Designing a nanobody against a DUF6883 domain-containing protein

The starting design is a 122-residue nanobody directed at a DUF6883 domain-containing protein from Betaproteobacteria. All structures and binding effects described here are computed rather than measured.

Target sequence: MLLPNIERASIDVTKLTGYVLNSTHPEGRHKARVFLSALGVTAADGEWLANTILSSLWKSDALLQNDTNWGAIYRVDMEVVRGHRCAKVRTGWLCTDEMAKLVTCFVIGECNETT

Starting nanobody: QVQLVETGGGLVQPGGSLRLSCTASGFTLSNYYMYWVRQAPGKGLEWLSGIEAGSGDISYARSVKGRFTISRDNAKNTLYLQMNSLQPDDTAVYFCVKISFNRRRYTASAYWGQGTQVTVSS

Computed backbone of the complex, before any changes:
Amino acid sequence: MLLPNIERASIDVTKLTGYVLNSTHPEGRHKARVFLSALGVTAADGEWLANTILSSLWKSDALLQNDTNWGAIYRVDMEVVRGHRCAKVRTGWLCTDEMAKLVTCFVIGECNETT
Amino acid sequence: QVQLVETGGGLVQPGGSLRLSCTASGFTLSNYYMYWVRQAPGKGLEWLSGIEAGSGDISYARSVKGRFTISRDNAKNTLYLQMNSLQPDDTAVYFCVKISFNRRRYTASAYWGQGTQVTVSS
Repeated sequence: MLLPNIERASIDVTKLTGYVLNSTHPEGRHKARVFLSALGVTAADGEWLANTILSSLWKSDALLQNDTNWGAIYRVDMEVVRGHRCAKVRTGWLCTDEMAKLVTCFVIGECNETT
Repeated sequence: QVQLVETGGGLVQPGGSLRLSCTASGFTLSNYYMYWVRQAPGKGLEWLSGIEAGSGDISYARSVKGRFTISRDNAKNTLYLQMNSLQPDDTAVYFCVKISFNRRRYTASAYWGQGTQVTVSS
């Protein structure tokens, strides 16, 4: 199942550069360290990561996690490749009747490279 | 001003071929992730094929692999979809899509062309 409103999916890149990929953020730095070690991705790559996530949505299943007052939360796990590196990345999405917005993003493991 | 213009659609008999073109203006096409997506009558959107920025790495949906070929011509700033062995269930509006980045809002999202109709009928 594709993410609801996938055609209107959007990413606030400052959530990537200022938090998830920010090595000095009090909370986000732990995600940033794993992005760096797993994929060689840093805050300078925020636009690249956003484009990669948006393109990968079309190839990935979306799983409903819960409903909130603000909309439905969906999980989309995807494989992200950069050079010779591959990682499994978990993304979380807030979906309403009219939008789909990224709300979380982090590495959950390595890909299976021997298929 | 960013524009994507799809052309090359039309009526074709089963087993036939068409080449769709998507001409970009206002940006350099090879700097962006580009896709073809279609919508058959009364159906949802179906992603078909994409080409990555820079590297040009290509992927295909299983439903079209072996029949459709994505390519780009950087000199003409144009994306192509060569469609072979067309069947009636390939009838759809075909869209060219670009991943866009709005630098004022720091938001990444999709920008869609207006689409071109492909009809496969005997």

Residues are numbered sequentially along each chain, not by an antibody scheme. The nanobody's CDR3 loop runs beside a target strand: Tyr106 and Ala108 form backbone hydrogen bonds with target Val13 and Ile11, respectively, and Ser109 rests against target Ser10. Binder Tyr33, Ile99 and Phe101 cover a helical face bearing target Glu47, Asn51, Leu54 and Ser55. Framework residues Val37, Leu45, Trp47 and Trp112 gather around target Trp58. Each mutant is compared with the parent sequence, meaning the best design up to that point.

Mutant 1. For binding to the target, I99Y is predicted to be detrimental. In the parent sequence, Ile99 of CDR3 lies against target Asn51 and Leu54. With tyrosine there, the nanobody cannot be placed reliably, perhaps because the ring is too bulky for the space beside the helix.

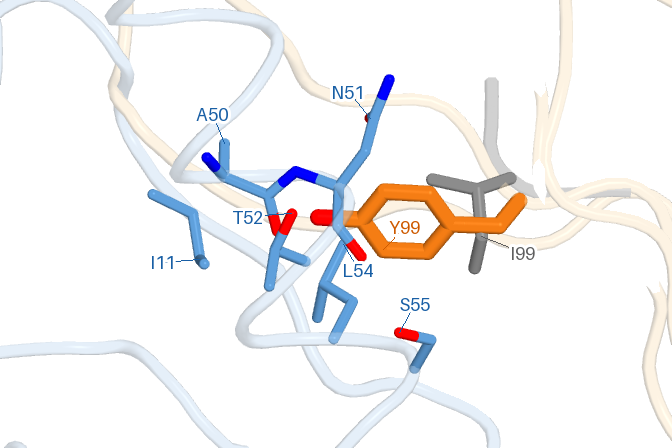
I99Y overlaid on the parent's pose, with the old side chain gray, the new one orange and target residues, including Asn51 and Leu54, blue. In every panel, a dashed line is a polar contact in that particular model; the text goes by what most predictions agree on, which may be fewer bonds.

Mutant 2. Binding-wise, the Y35F mutant is modelled as impaired. Tyr35 in CDR1 has no consistent contact with the target, yet removing its hydroxyl leaves the binding mode uncertain. The contacts do not explain this loss.

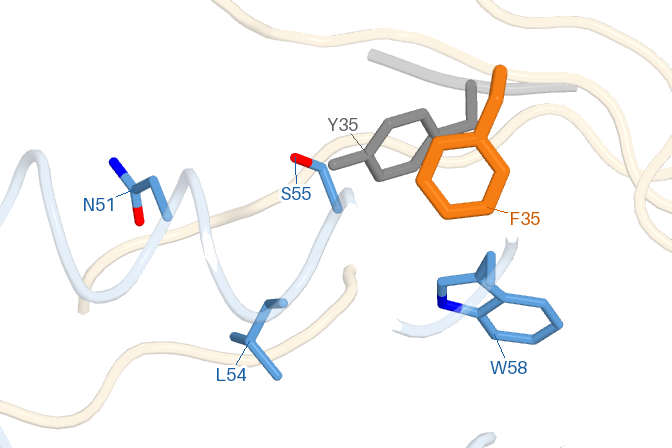
Y35F with target Asn51, Leu54, Ser55 and Trp58.

Mutant 3. F101G within CDR3 is expected to disfavor binding. Phe101 touches target Val13 and Glu47, whereas the glycine mutant has no dependable placement. Glycine removes the side chain and loosens the backbone, and either change could unsettle the loop.

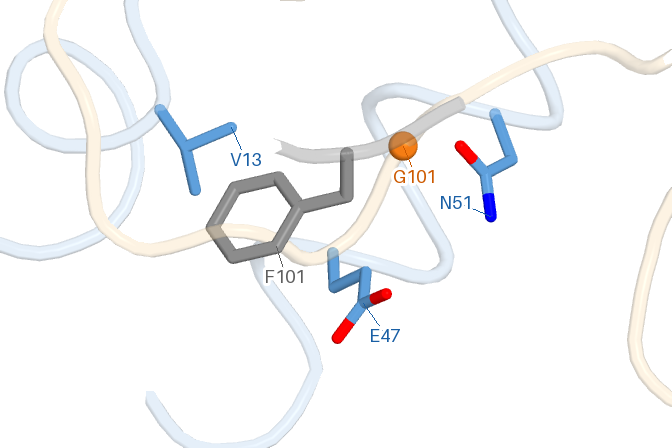
F101G overlaid on the parent's pose, with target Val13, Glu47 and Asn51.

Mutant 4. For predicted binding, F101S together with A108S is neutral. Ser101 keeps the contact with target Glu47, loses Val13 and hydrogen-bonds to Asn51. Ser108 retains the backbone bond to target Ile11 and also bonds to Asn51. The new polar contacts may offset the lost ring, but the parent sequence stays as it is.

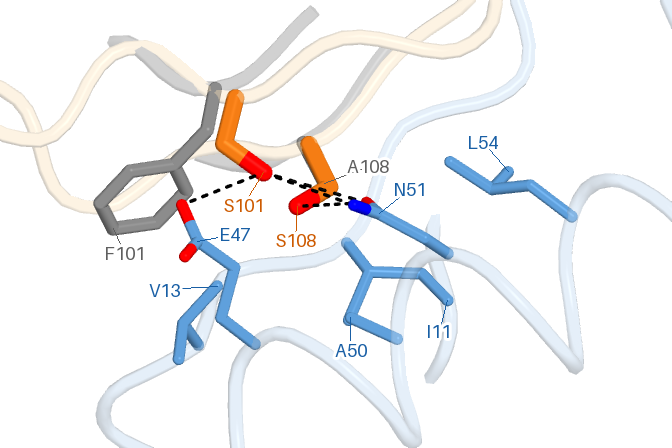
F101S and A108S with target Ile11, Val13, Glu47 and Asn51.

Mutant 5. The A108R mutant is computed to have impaired binding. Ala108 sits where CDR3 pairs with the backbone of target Ile11, and arginine yields no well-defined complex. Such a close approach probably leaves little room for a long, charged side chain.

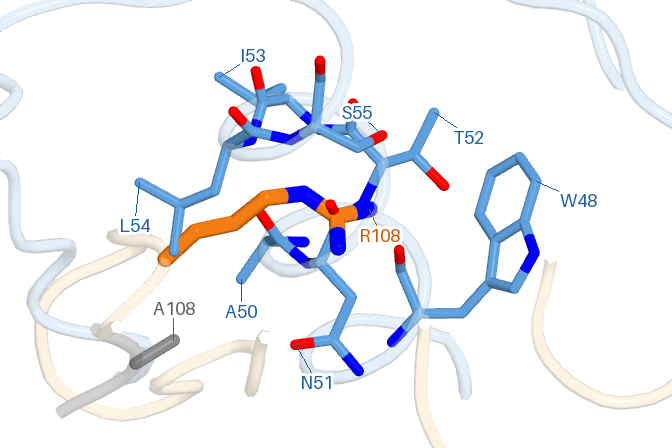
A108R overlaid on the parent's pose, with target Ala50, Asn51 and Leu54.

Mutant 6. A108W, at the same CDR3 position, also disfavors binding in the prediction. The pairing with target Ile11 can no longer be assessed because the nanobody's placement is uncertain. Since tryptophan is uncharged, size is the likelier problem shared with arginine.

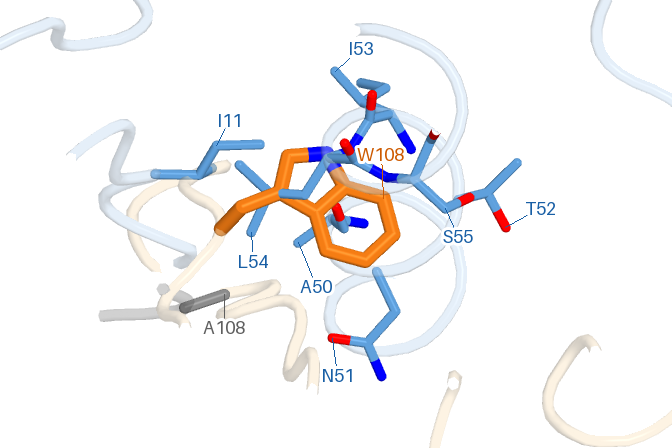
A108W overlaid on the parent's pose, with target Ile11, Ala50, Asn51 and Leu54.

Mutant 7. For binding to the target, I99F is predicted to be strongly detrimental. No reliable arrangement replaces the packing of Ile99 against target Asn51 and Leu54. Phenylalanine lacks tyrosine's hydroxyl, so the two results suggest that the aromatic ring itself fits poorly.

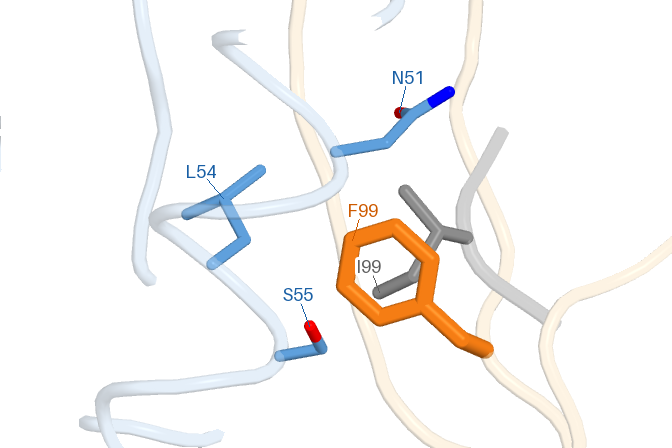
I99F with target Asn51, Leu54 and Ser55.

Mutant 8. Binding-wise, the Y106H mutant is modelled as improved, and it becomes the parent sequence. Like tyrosine, His106 bonds through its backbone to target Val13 and lies against Thr14. Nearby, binder Phe101 trades target Val13 for Asn51, which binder Ile99 releases. The smaller, more polar ring may suit this edge of the site, although its unchanged contacts offer no clear explanation.

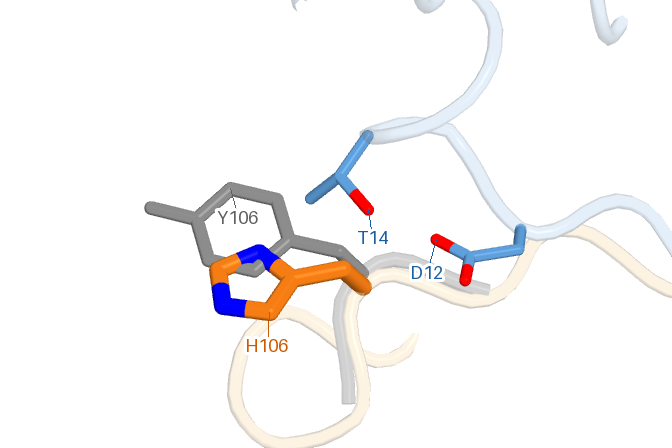
Y106H with target Asp12 and Thr14.

Mutant 9. A108V and S109R together within CDR3 are expected to disfavor binding. Val108 keeps the backbone bond to target Ile11 and reaches Ala50, while Arg109 touches target Ser10 as serine does. Binder Phe101 moves from target Asn51 back to Val13, and binder Arg103 loses a salt bridge to target Glu47. Crowding by valine is plausible, but the two replacements cannot be judged separately.

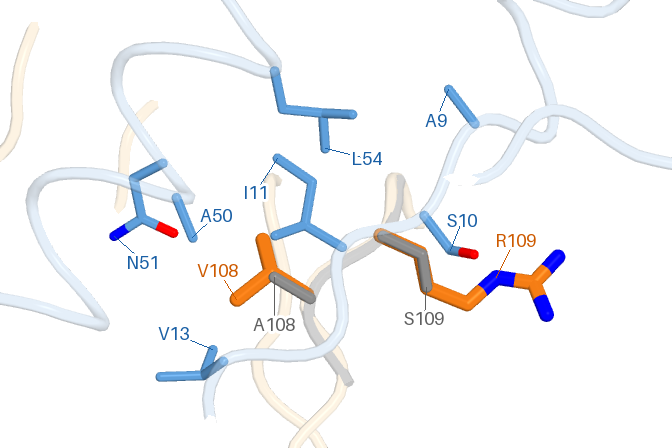
A108V and S109R with target Ser10, Ile11 and Ala50.

Mutant 10. For computed binding, S59A is detrimental. Ser59 in CDR2, hydrogen-bonded to target Lys59 in the starting design, only grazes it in the current parent sequence. Alanine makes no lasting contact. The hydroxyl may offer the lysine a useful polar partner, though the structural evidence is thin.

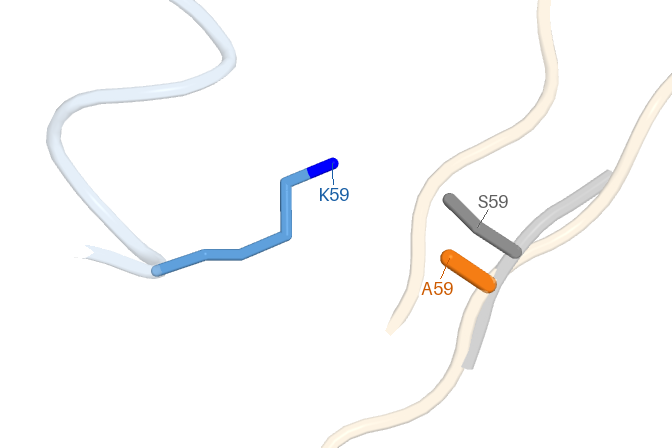
S59A with target Lys59.

Mutant 11. Predicted binding of the A108S mutant is essentially unchanged, and the replacement is not adopted. Serine preserves the backbone bond to target Ile11 and adds a hydrogen bond to Asn51. Binder Ile99 regains target Asn51, binder Phe101 shifts from that residue to target Val13, and binder Arg103 loses its salt bridge to target Glu47. A small side chain appears to fit, with gains and losses roughly cancelling.

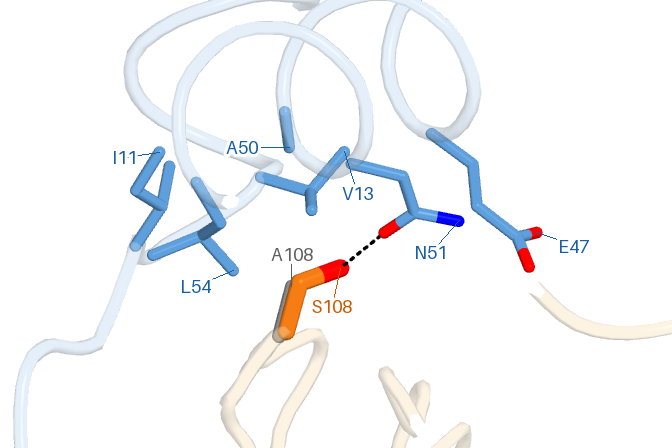
A108S with target Ile11, Glu47 and Asn51.

Mutant 12. A108S combined with A110Y within CDR3 is predicted to favor binding, and both enter the parent sequence. Ser108 again bonds to target Ile11 and Asn51. Whereas Ala110 merely brushes target Glu7 and Ala9, Tyr110 packs against target Glu7, Leu54 and Trp58, hydrogen-bonding to Trp58 and the Leu54 backbone. Binder Tyr35 switches from target Trp58 to Ser55, and Ile99 replaces Phe101 against target Asn51. Because A108S alone is neutral, the tyrosine probably supplies the gain, filling space with its ring and anchoring it with its hydroxyl.

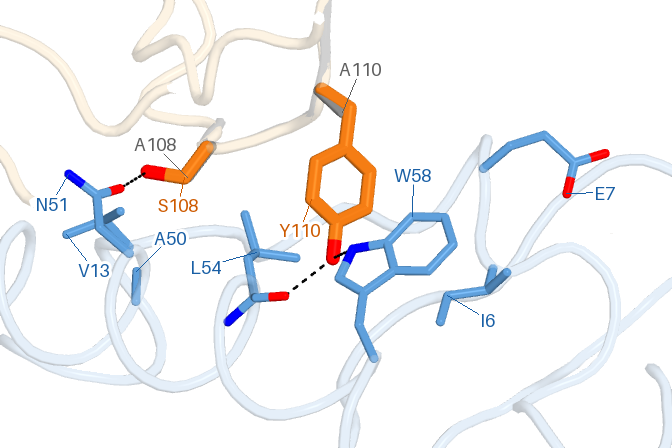
A108S and A110Y with target Glu7, Asn51, Leu54 and Trp58.

Mutant 13. For binding to the target, Y35I is computed to be beneficial, and it is carried forward. Tyr35 touches and hydrogen-bonds to target Ser55, whereas Ile35 lies against target Trp58. With binder Tyr110 now beside that tryptophan, a compact hydrophobic residue may complete the cluster better than another ring.

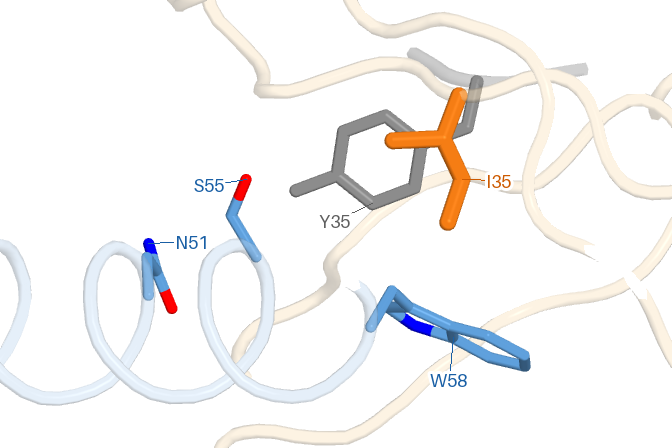
Y35I with target Asn51, Ser55 and Trp58.

Mutant 14. Binding-wise, the Y110A mutant is predicted to be impaired. Alanine still touches target Glu7 and Trp58, but the Leu54 packing and the tyrosine's hydrogen bonds disappear. The nanobody shifts: its Tyr33 leaves target Asn51 and Ser55 for Trp58, its Val37 leaves target Trp58 for Leu2, and its Leu45 pairs with the backbone of that leucine. Tyr110 thus appears to help fix the orientation.

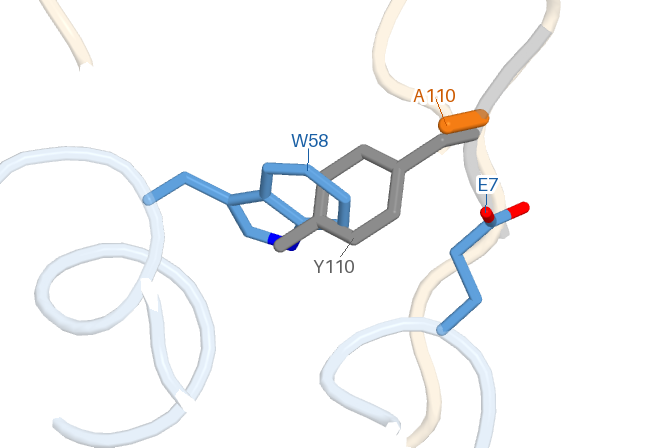
Y110A with target Glu7 and Trp58, the parent overlaid on the mutant's pose.

Mutant 15. T107W within CDR3 disfavors modelled binding. Thr107 has only glancing contact with target Ile11 and Asp12, while tryptophan settles against target Ser10. That added packing does not account for the loss, although a bulky residue might strain the backbone pairing on either side.

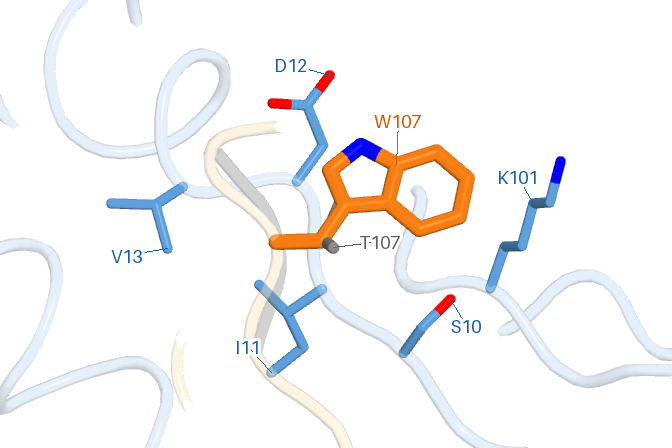
T107W with target Ser10, Ile11 and Asp12.

Mutant 16. For binding to the target, S109G is expected to be neutral, so serine stays. Glycine gives up the packing on target Ser10 and only skims Ala9 and Leu54, while binder Tyr110 gains contact with target Ala9. The serine side chain seems to contribute little.

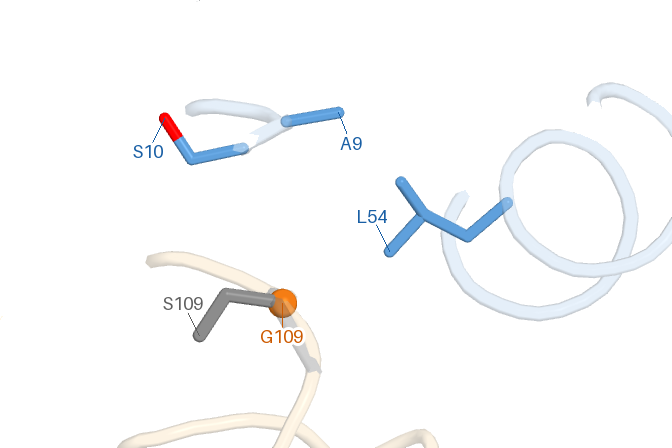
S109G with target Ala9, Ser10 and Leu54.

Mutant 17. The I99L mutant shows impaired binding in the prediction. Leucine meets the same target residues as isoleucine, namely Asn51, Leu54 and Ser55, but binder Tyr33 loses contact with target Asn51. As the two side chains are isomers, shape appears to matter here as well as size.

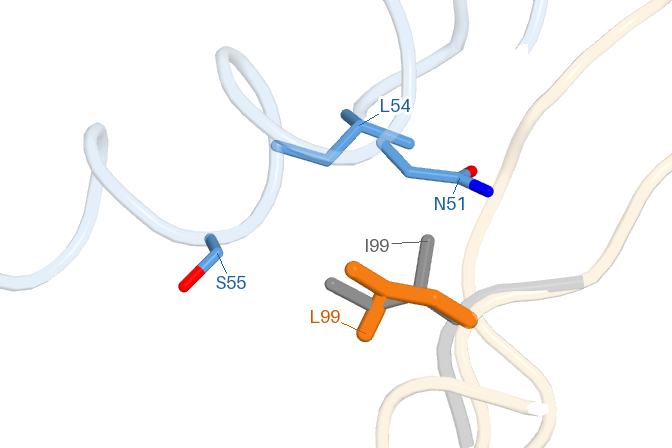
I99L with target Asn51, Leu54 and Ser55.

Mutant 18. Y33N in CDR1 together with Y110A in CDR3 is predicted to disfavor binding strongly. Tyr33 covers target Asn51, Thr52 and Ser55 and hydrogen-bonds to Thr52, whereas Asn33 offers only a hydrogen bond to target Ser55. Ala110 gives up the tyrosine's network for faint contact with target Glu7 and Ala9, and binder Ile99 loses target Ser55. The drop exceeds that of Y110A alone, suggesting that Tyr33 also contributes.

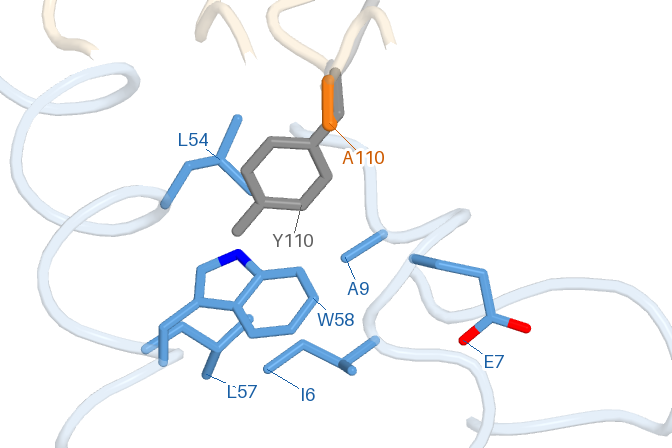
The Y110A replacement with target Glu7, Ala9, Leu54 and Trp58.

Mutant 19. Binding-wise, the H106R mutant is computed to be about unchanged, and histidine is retained. Arginine keeps the backbone bond to target Val13 and the packing against Thr14. An interaction made through the backbone may explain why quite different side chains can serve here.

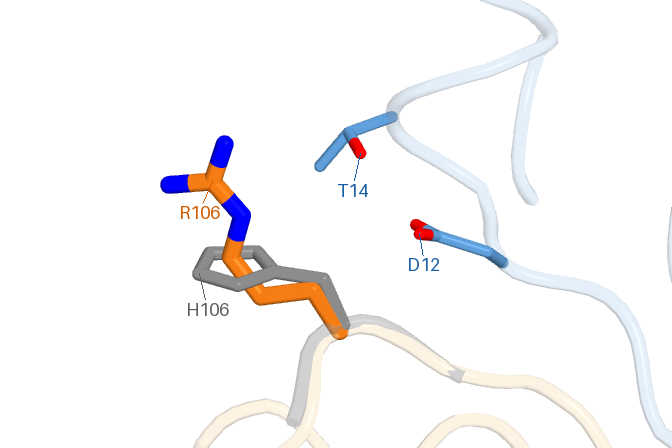
H106R with target Asp12 and Thr14.

The best design is mutant 13, which carries Y35I, Y106H, A108S and A110Y. Its interface is modelled with confidence, and its predicted binding is far better than that of the starting design.

Final nanobody: QVQLVETGGGLVQPGGSLRLSCTASGFTLSNYYMIWVRQAPGKGLEWLSGIEAGSGDISYARSVKGRFTISRDNAKNTLYLQMNSLQPDDTAVYFCVKISFNRRRHTSSYYWGQGTQVTVSS

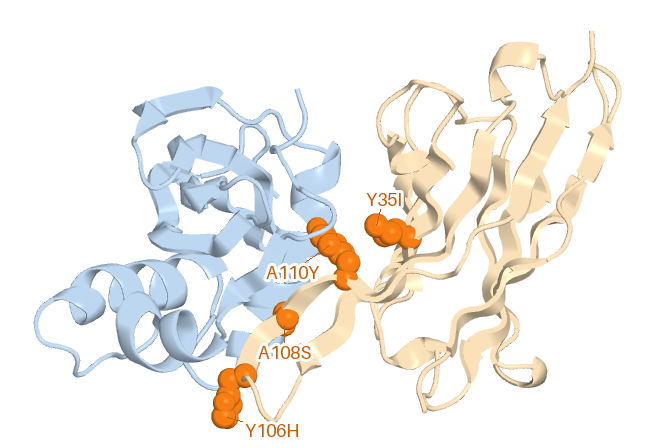
The final complex, with the target pale blue, the binder pale orange and the replaced side chains as orange spheres.

The predictions favor a binder that surrounds target Trp58 while pairing with the target strand. Around that tryptophan, they favor tyrosine at binder position 110, for both packing and hydrogen bonds, accompanied by a compact Ile35 and the hydrophobic framework residues Val37, Leu45, Trp47 and Trp112. Along the strand, binder positions 106 and 108 supply backbone bonds: histidine or arginine suits 106, and a small alanine or serine suits 108. Against the target helix, the preferred binder residues are Ile99 and probably Tyr33, while position 101 accepts phenylalanine or, alongside Ser108, serine.

The same predictions argue against aromatic residues or leucine at binder position 99, large side chains at 108, tryptophan at 107, glycine at 101 and alanine at 59 or 110, as well as phenylalanine at 35 in the starting background. Among the replacements tried, the clear benefit from added bulk comes at position 110, where a side chain can reach target Glu7, Leu54 and Trp58 together.